Mutating a minibinder against a gamma-glutamylcyclotransferase AIG2-like protein

The starting design was an 89-residue minibinder that laid its strands against a gamma-glutamylcyclotransferase AIG2-like domain-containing protein from Robiginitomaculum sp. All structures and binding outcomes here came from computation, and none was measured.

Target sequence: MNTVLFVYGTLAPGEENAHIMDGMVGEWHCAFVRGTRYDTGWGTHKKHPGFMPDENAAPIKGLVFISNDLPAHWTRLDKFEGENYQRVPIKAVMDNGEIIEAQIYRAV

Starting binder sequence: MVKFNYQDGNEAKEVEVTVEEVEAVIAEFERDGGAKNDIEYALKAEKDGKPIDVSAYILVEEEDEVIIFVRVTDENGEEHDSLLFYPKQ

Co-folded model of the target and the binder:
Amino acid sequence: MNTVLFVYGTLAPGEENAHIMDGMVGEWHCAFVRGTRYDTGWGTHKKHPGFMPDENAAPIKGLVFISNDLPAHWTRLDKFEGENYQRVPIKAVMDNGEIIEAQIYRAV
Amino acid sequence: MVKFNYQDGNEAKEVEVTVEEVEAVIAEFERDGGAKNDIEYALKAEKDGKPIDVSAYILVEEEDEVIIFVRVTDENGEEHDSLLFYPKQ
């Protein structure tokens, strides 16, 4: 069961699309994943950062959302992110010292 | 020398710290009774051959490495959080 999402862009609390996460009860933690983050989205849209996983890259900071509600919402979240993103597993290092497997929307 | 990177926008910036300094910080975490506390420990560090402010605030011990949460304050006063990986040997 997949109950963890790592966010590095507009879905985060206080960001442009944070409302998309509404309706789920859970906990947010600061965390890191390894990979490359871009600030400009594909096709010149700057509001949609991309991420490419890379175990040899520098860590990027983001947030994990841990919620038992996520399984009921993955289809909706996938549709929101669209075909320019793919949801894949990734290891995240959380600020509470735990390493956890999360889902992340990487750029395609 | 031990190296770690932090992200500044879309660029990774490299910071260097001596092995001695990293081991001293690890000892401080152990002396203070845990891998996690609210106290930040300063790390002597350099970026491009010049001193840069770095603090350590969480230590995580894994089987093959120690992971240290670090905060870099750059020359503009902006804070950047990252990780320093230190292999166990």
């Amino acid at each position: 069961m997949n109950t963890v999402l790592f966010v590095y862009g507009t879905l985060a609390p206080g960001e442009e699309n944070a409302h998309i996460m509404d309706g789920m009860v859970g906990e947010w933690h600061c965390a890191f994943v390894r990979g490359t983050r871009y600030d400009t989205g594909w096709g010149t849209h700057k509001k949609h950062p991309g991420f490419m996983p890379d175990e040899n890259a520098a860590p990027i900071k983001g947030l994990v959302f841990i919620s038992n509600d996520l399984p009921a919402h993955w289809t909706r979240l996938d549709k929101f992110e669209g075909e320019n993103y793919q949801r894949v597993p990734i290891k995240a290092v959380m600020d509470n010292g735990e390493i956890i497997e999360a889902q992340i929307y990487r750029a395609v | 020398m031990v190296k770690f990177n932090y992200q500044d926008g879309n660029e990774a910036k490299e910071v260097e710290v001596t092995v001695e300094e990293v081991e001293a910080v690890i000892a401080e975490f152990e002396r203070d009774g845990g891998a996690k506390n609210d106290i930040e420990y300063a790390l002597k560090a350099e970026k491009d051959g010049k001193p840069i402010d770095v603090s350590a605030y969480i230590l995580v011990e894994e089987e093959d490495e120690v992971i240290i949460f670090v905060r870099v304050t750059d020359e503009n006063g902006e804070e950047h959080d990252s990780l320093l990986f230190y292999p166990k040997q």

On binder strand 1, N5 and Q7 rested against target A58 and I60. On strand 3, I58, V60 and E62 met target D95, G97 and I99, respectively. F69, on strand 4, covered target F32, V93, M94 and D95. On strand 5, D81 formed a salt bridge with target K61, L83 sat against target F32, P59 and V93, and F85 touched target R34 and P59. Each design was made from, and compared with, the best sequence so far, called the parent sequence.

Design 1. With K36R+V60F, predicted affinity fell. The binder could no longer be placed reliably on the target. Its loop residue K36 had made no lasting contact, whereas V60 had faced target G97. A phenyl ring may have been too bulky so close to the target backbone, though neither mutation was tested alone.

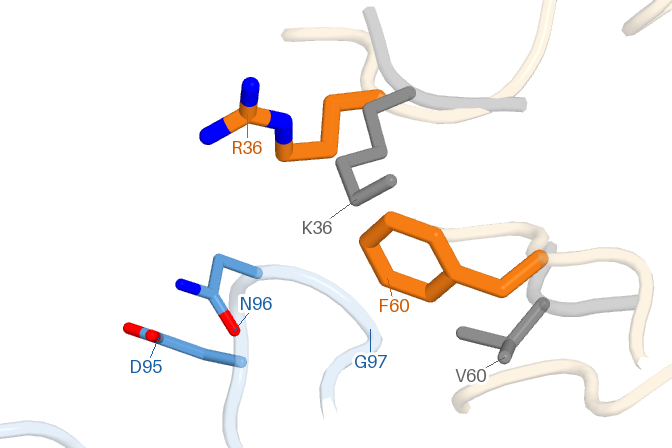
V60F and K36R near target D95, N96 and G97, with old side chains in gray, new ones in orange and target residues in blue. These views use one predicted model apiece and draw its polar contacts as dashes; the text follows the consensus of the predictions, so the two can differ.

Design 2. N5Q+I58R left predicted affinity about the same. Both new residues kept their neighbors and added hydrogen bonds to the target backbone, Q5 at A58 and R58 at D95. Exposed polar groups must give up water to form such bonds, which may explain the lack of gain.

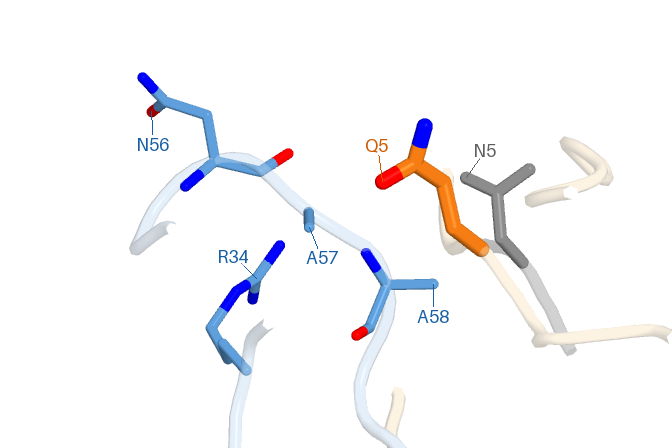
N5Q beside target R34, N56, A57 and A58.

Design 3. I58R alone was predicted to be harmless but no improvement. Where isoleucine had simply touched target D95, arginine bonded to its backbone and leaned on target N96. Binder N10 also gained a hydrogen bond to target D39. These additions did not translate into a benefit, and the starting design remained the parent sequence.

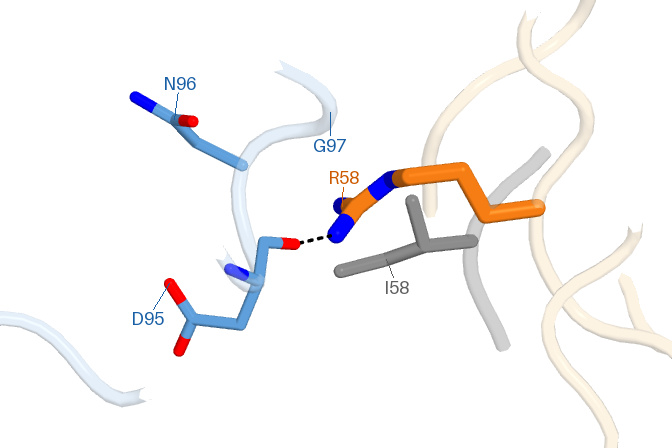
I58R beside target D95, N96 and G97.

Design 4. Q7L+E62L was a far poorer predicted binder. No dependable arrangement of the complex emerged. Q7 and E62 had lain against target I60 and I99, so leucine might have seemed a natural match for both. Their polar ends may have mattered, but the pair did not reveal which loss cost more.

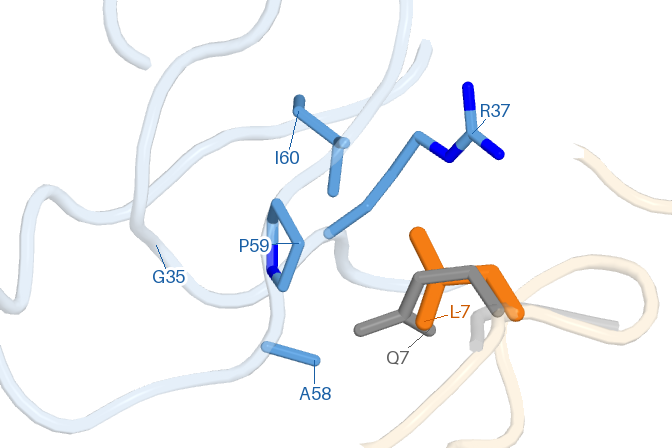
Q7L among target G35, R37, A58, P59 and I60.

Design 5. The modelled interaction got weaker with A12K. Alanine, on strand 2, had only grazed target A58, and with lysine the binder's position became uncertain. A long, charged side chain may have fitted poorly at this rim, although so faint a contact explained little.

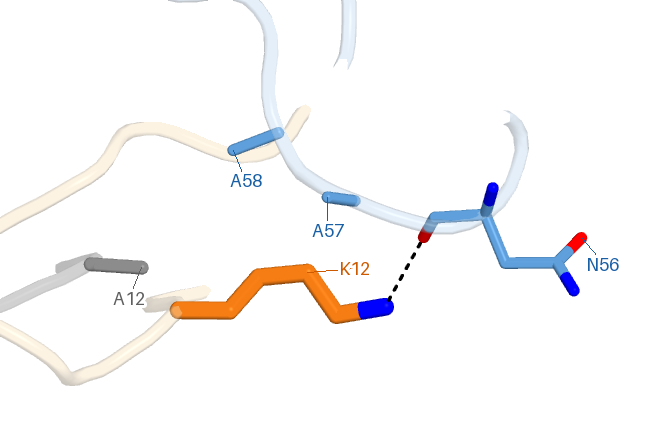
A12K near target N56, A57 and A58.

Design 6. Q7M+L83A was expected to be a much weaker binder, and no trustworthy complex was obtained. Alanine could hardly have filled the space that L83 occupied against target F32, P59 and V93. Lost hydrophobic contact was thus a plausible cause, but replacing Q7 beside target I60 may also have contributed.

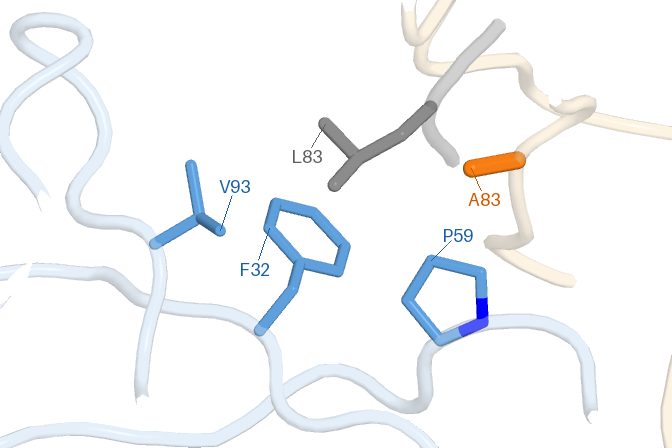
L83A against target F32, P59 and V93.

Design 7. Predicted affinity rose with E62D+F85Y. The shorter aspartate kept the contact with target I99 and formed a new salt bridge to target K91, perhaps because its charge was better positioned. Y85 stayed against target R34 but left P59. An aromatic ring suits the flat face of arginine, and tyrosine adds a hydroxyl capable of hydrogen bonding. Neither mutation could be credited separately, and both entered the parent sequence.

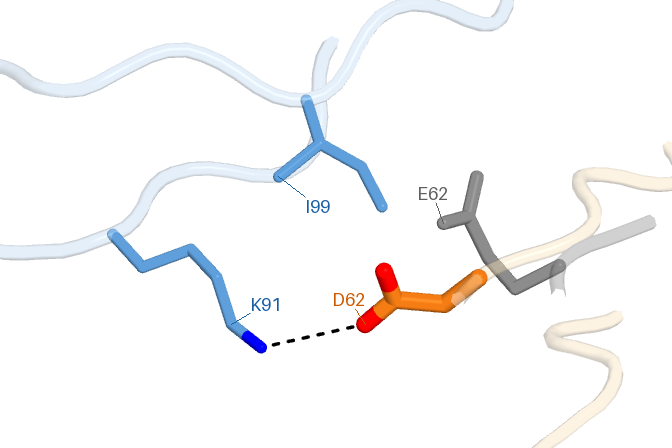
E62D beside target K91 and I99.

Design 8. N5L+I58R was a better predicted binder. L5 extended the contact at target A58 to A57, a pair of small nonpolar residues well matched to leucine. R58 again bonded to the backbone of target D95 and touched N96. Meanwhile, binder K36 lost a hydrogen bond to the target N96 backbone, and binder I67 left target V93. The earlier neutrality of I58R pointed toward N5L as the cause, though that test used a different parent sequence. Both mutations were carried forward.

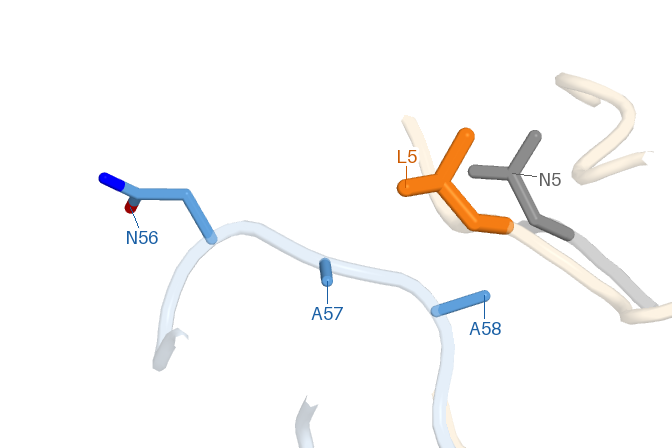
N5L beside target N56, A57 and A58.

Design 9. L5Q+D81N made the modelled interaction far weaker, leaving the binder without a convincing placement. L5 had covered target A57 and A58, while D81 had touched target F32 and paired with K61. Asparagine has no charge to sustain that salt bridge. Since Q5 had been tolerated in design 2, D81N was a reasonable suspect, although losing leucine could have hurt too.

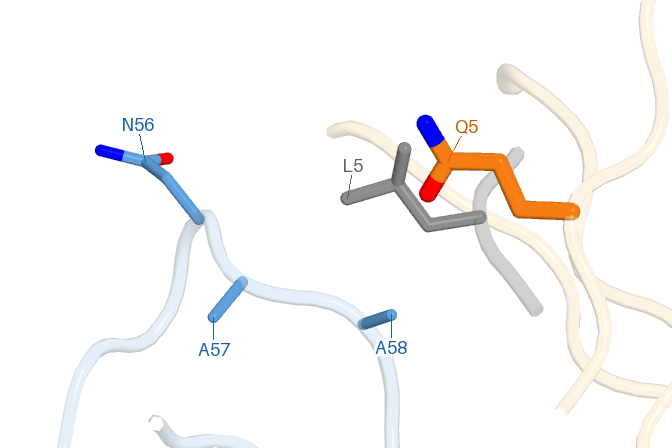
L5Q beside target N56, A57 and A58.

Design 10. L5I was predicted to be helpful. I5 kept target A58 but released A57. Elsewhere, binder Y85 regained target P59 and lost a hydrogen bond to R34, while binder F69 lost target F32. These exchanges did not clearly explain the gain, although isoleucine's branched shape generally suits a strand. I5 joined the parent sequence.

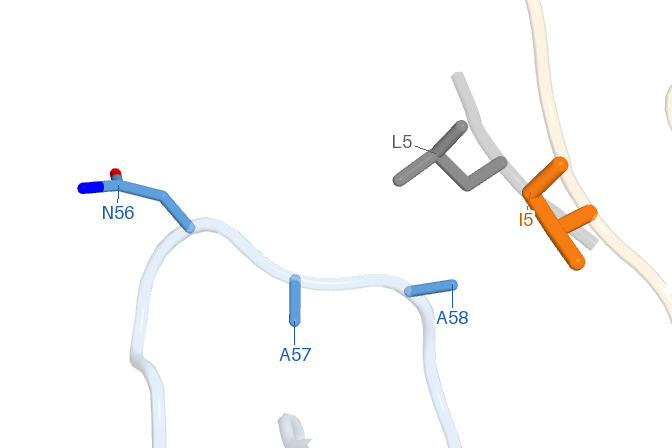
L5I beside target N56, A57 and A58.

Design 11. I5Q+A35D gave a poorer predicted binder. Q5 still touched target A58 and added a hydrogen bond to its backbone, while binder loop position 35 made no persistent contact with either side chain. The likelier reading was that a hydrogen bond could not replace isoleucine's nonpolar fit, though an indirect effect of A35D remained possible.

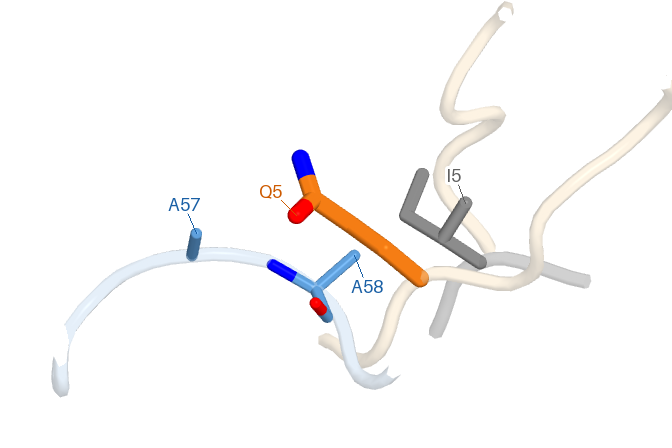
I5Q beside target A57 and A58.

Design 12. Predicted affinity dropped with R58T+Y85E. The short threonine only brushed target D95, losing arginine's backbone hydrogen bond and its contact with target N96. E85 traded the ring's contacts with target R34 and P59 for a salt bridge to R34. The binder shifted, bringing I5 to target A57 and Q7 to target T36 and the R37 backbone. Its D62 and E65 lost salt bridges to target K91 and R34, and F69 left target G97. The new charge pair apparently failed to repay these losses.

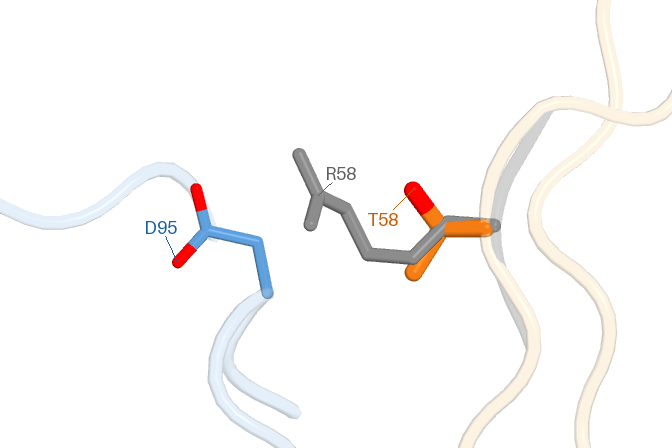
R58T near target D95, with the old binder superimposed on the new pose.

Design 13. D62L was predicted to be harmful. Leucine gave up target I99 and the K91 salt bridge, touching target G97 instead. The binder moved, with I5 and Q7 gaining the same contacts as in design 12, while R58, E65 and F69 lost their respective contacts with target N96, R34 and V93. This single mutation suggested that the acid at position 62 helped hold the strands in place.

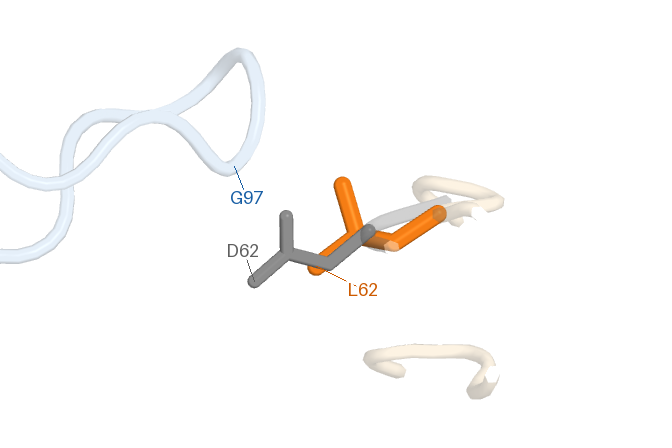
D62L near target G97, with the old binder superimposed on the new pose.

Design 14. K50E made no appreciable difference to the modelled interaction. Neither side chain at this binder loop position held a contact with the target, which probably explained why reversing the charge mattered so little. The mutation was not kept.

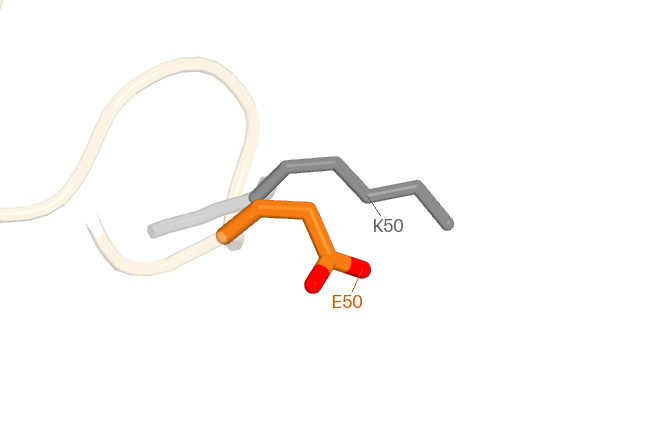
K50E, with no target residue near enough to be drawn.

Design 15. With E65T+L83M, predicted affinity fell sharply, and the complex could not be modelled with confidence. Threonine removed the charge that had paired E65, on strand 4, with target R34. Methionine stayed hydrophobic but offered target F32, P59 and V93 a more flexible, unbranched chain. Either change could have been responsible.

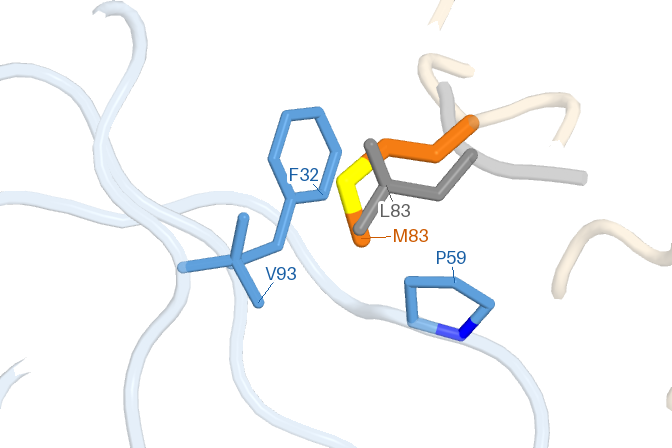
L83M against target F32, P59 and V93.

Design 16. Q7I+F69Y was expected to be a far weaker binder, with no reliable position on the target. F69 had nestled against target V93, M94, D95 and G97, where an added hydroxyl might have lacked room or a partner. Q7 had touched target I60, and every design that made it hydrophobic fared badly, though always alongside another mutation.

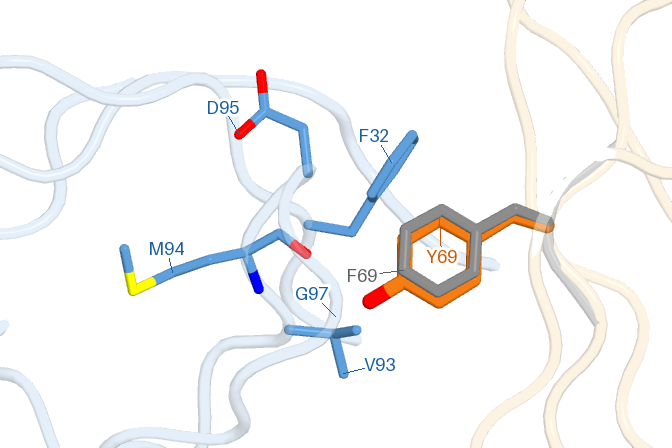
F69Y among target F32, V93, M94, D95 and G97, with the variant superimposed on the earlier design's pose.

The best sequence was design 10, which carried N5I+I58R+E62D+F85Y relative to the start. It was a far better predicted binder than the starting design, and its interface was modelled with confidence.

Final binder sequence: MVKFIYQDGNEAKEVEVTVEEVEAVIAEFERDGGAKNDIEYALKAEKDGKPIDVSAYRLVEDEDEVIIFVRVTDENGEEHDSLLYYPKQ

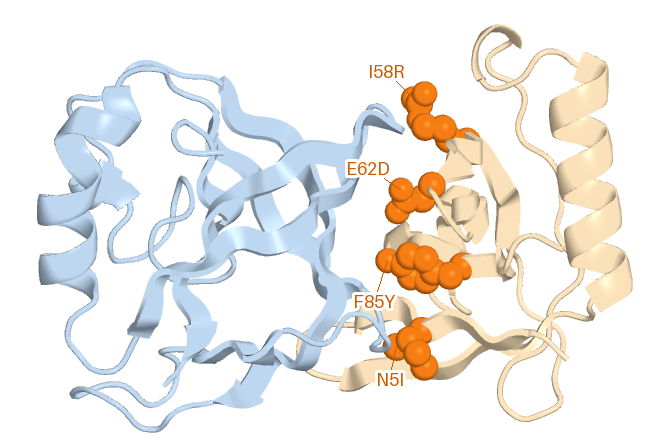
The whole final complex, with the target in pale blue, the binder in pale orange and side chains that differ from the start as orange spheres.

Overall, the predictions favored a hydrophobic center supported by acids facing the target's basic residues. The center comprised binder F69 against target V93, M94, D95 and G97, binder L83 against target F32, P59 and V93, and the compact V60 opposite target G97. Around it, binder D62, E65 and D81 paired with target K91, R34 and K61, respectively. The predictions also favored a branched nonpolar residue, best of all isoleucine, at binder position 5 beside target A58, and an aromatic ring at 85 against target R34 and P59. Binder Q7 beside target I60 seemed worth keeping, while R58 at the target D95 backbone was compatible but showed no benefit alone.

The clearest things to avoid were leucine at binder position 62 and lysine at 12. Evidence from paired mutations also argued against removing the acids at 65 and 81, enlarging V60, making Q7 hydrophobic, or altering F69 or L83, even conservatively. Extra hydrogen bonds to the target backbone were not, by themselves, enough to raise predicted affinity.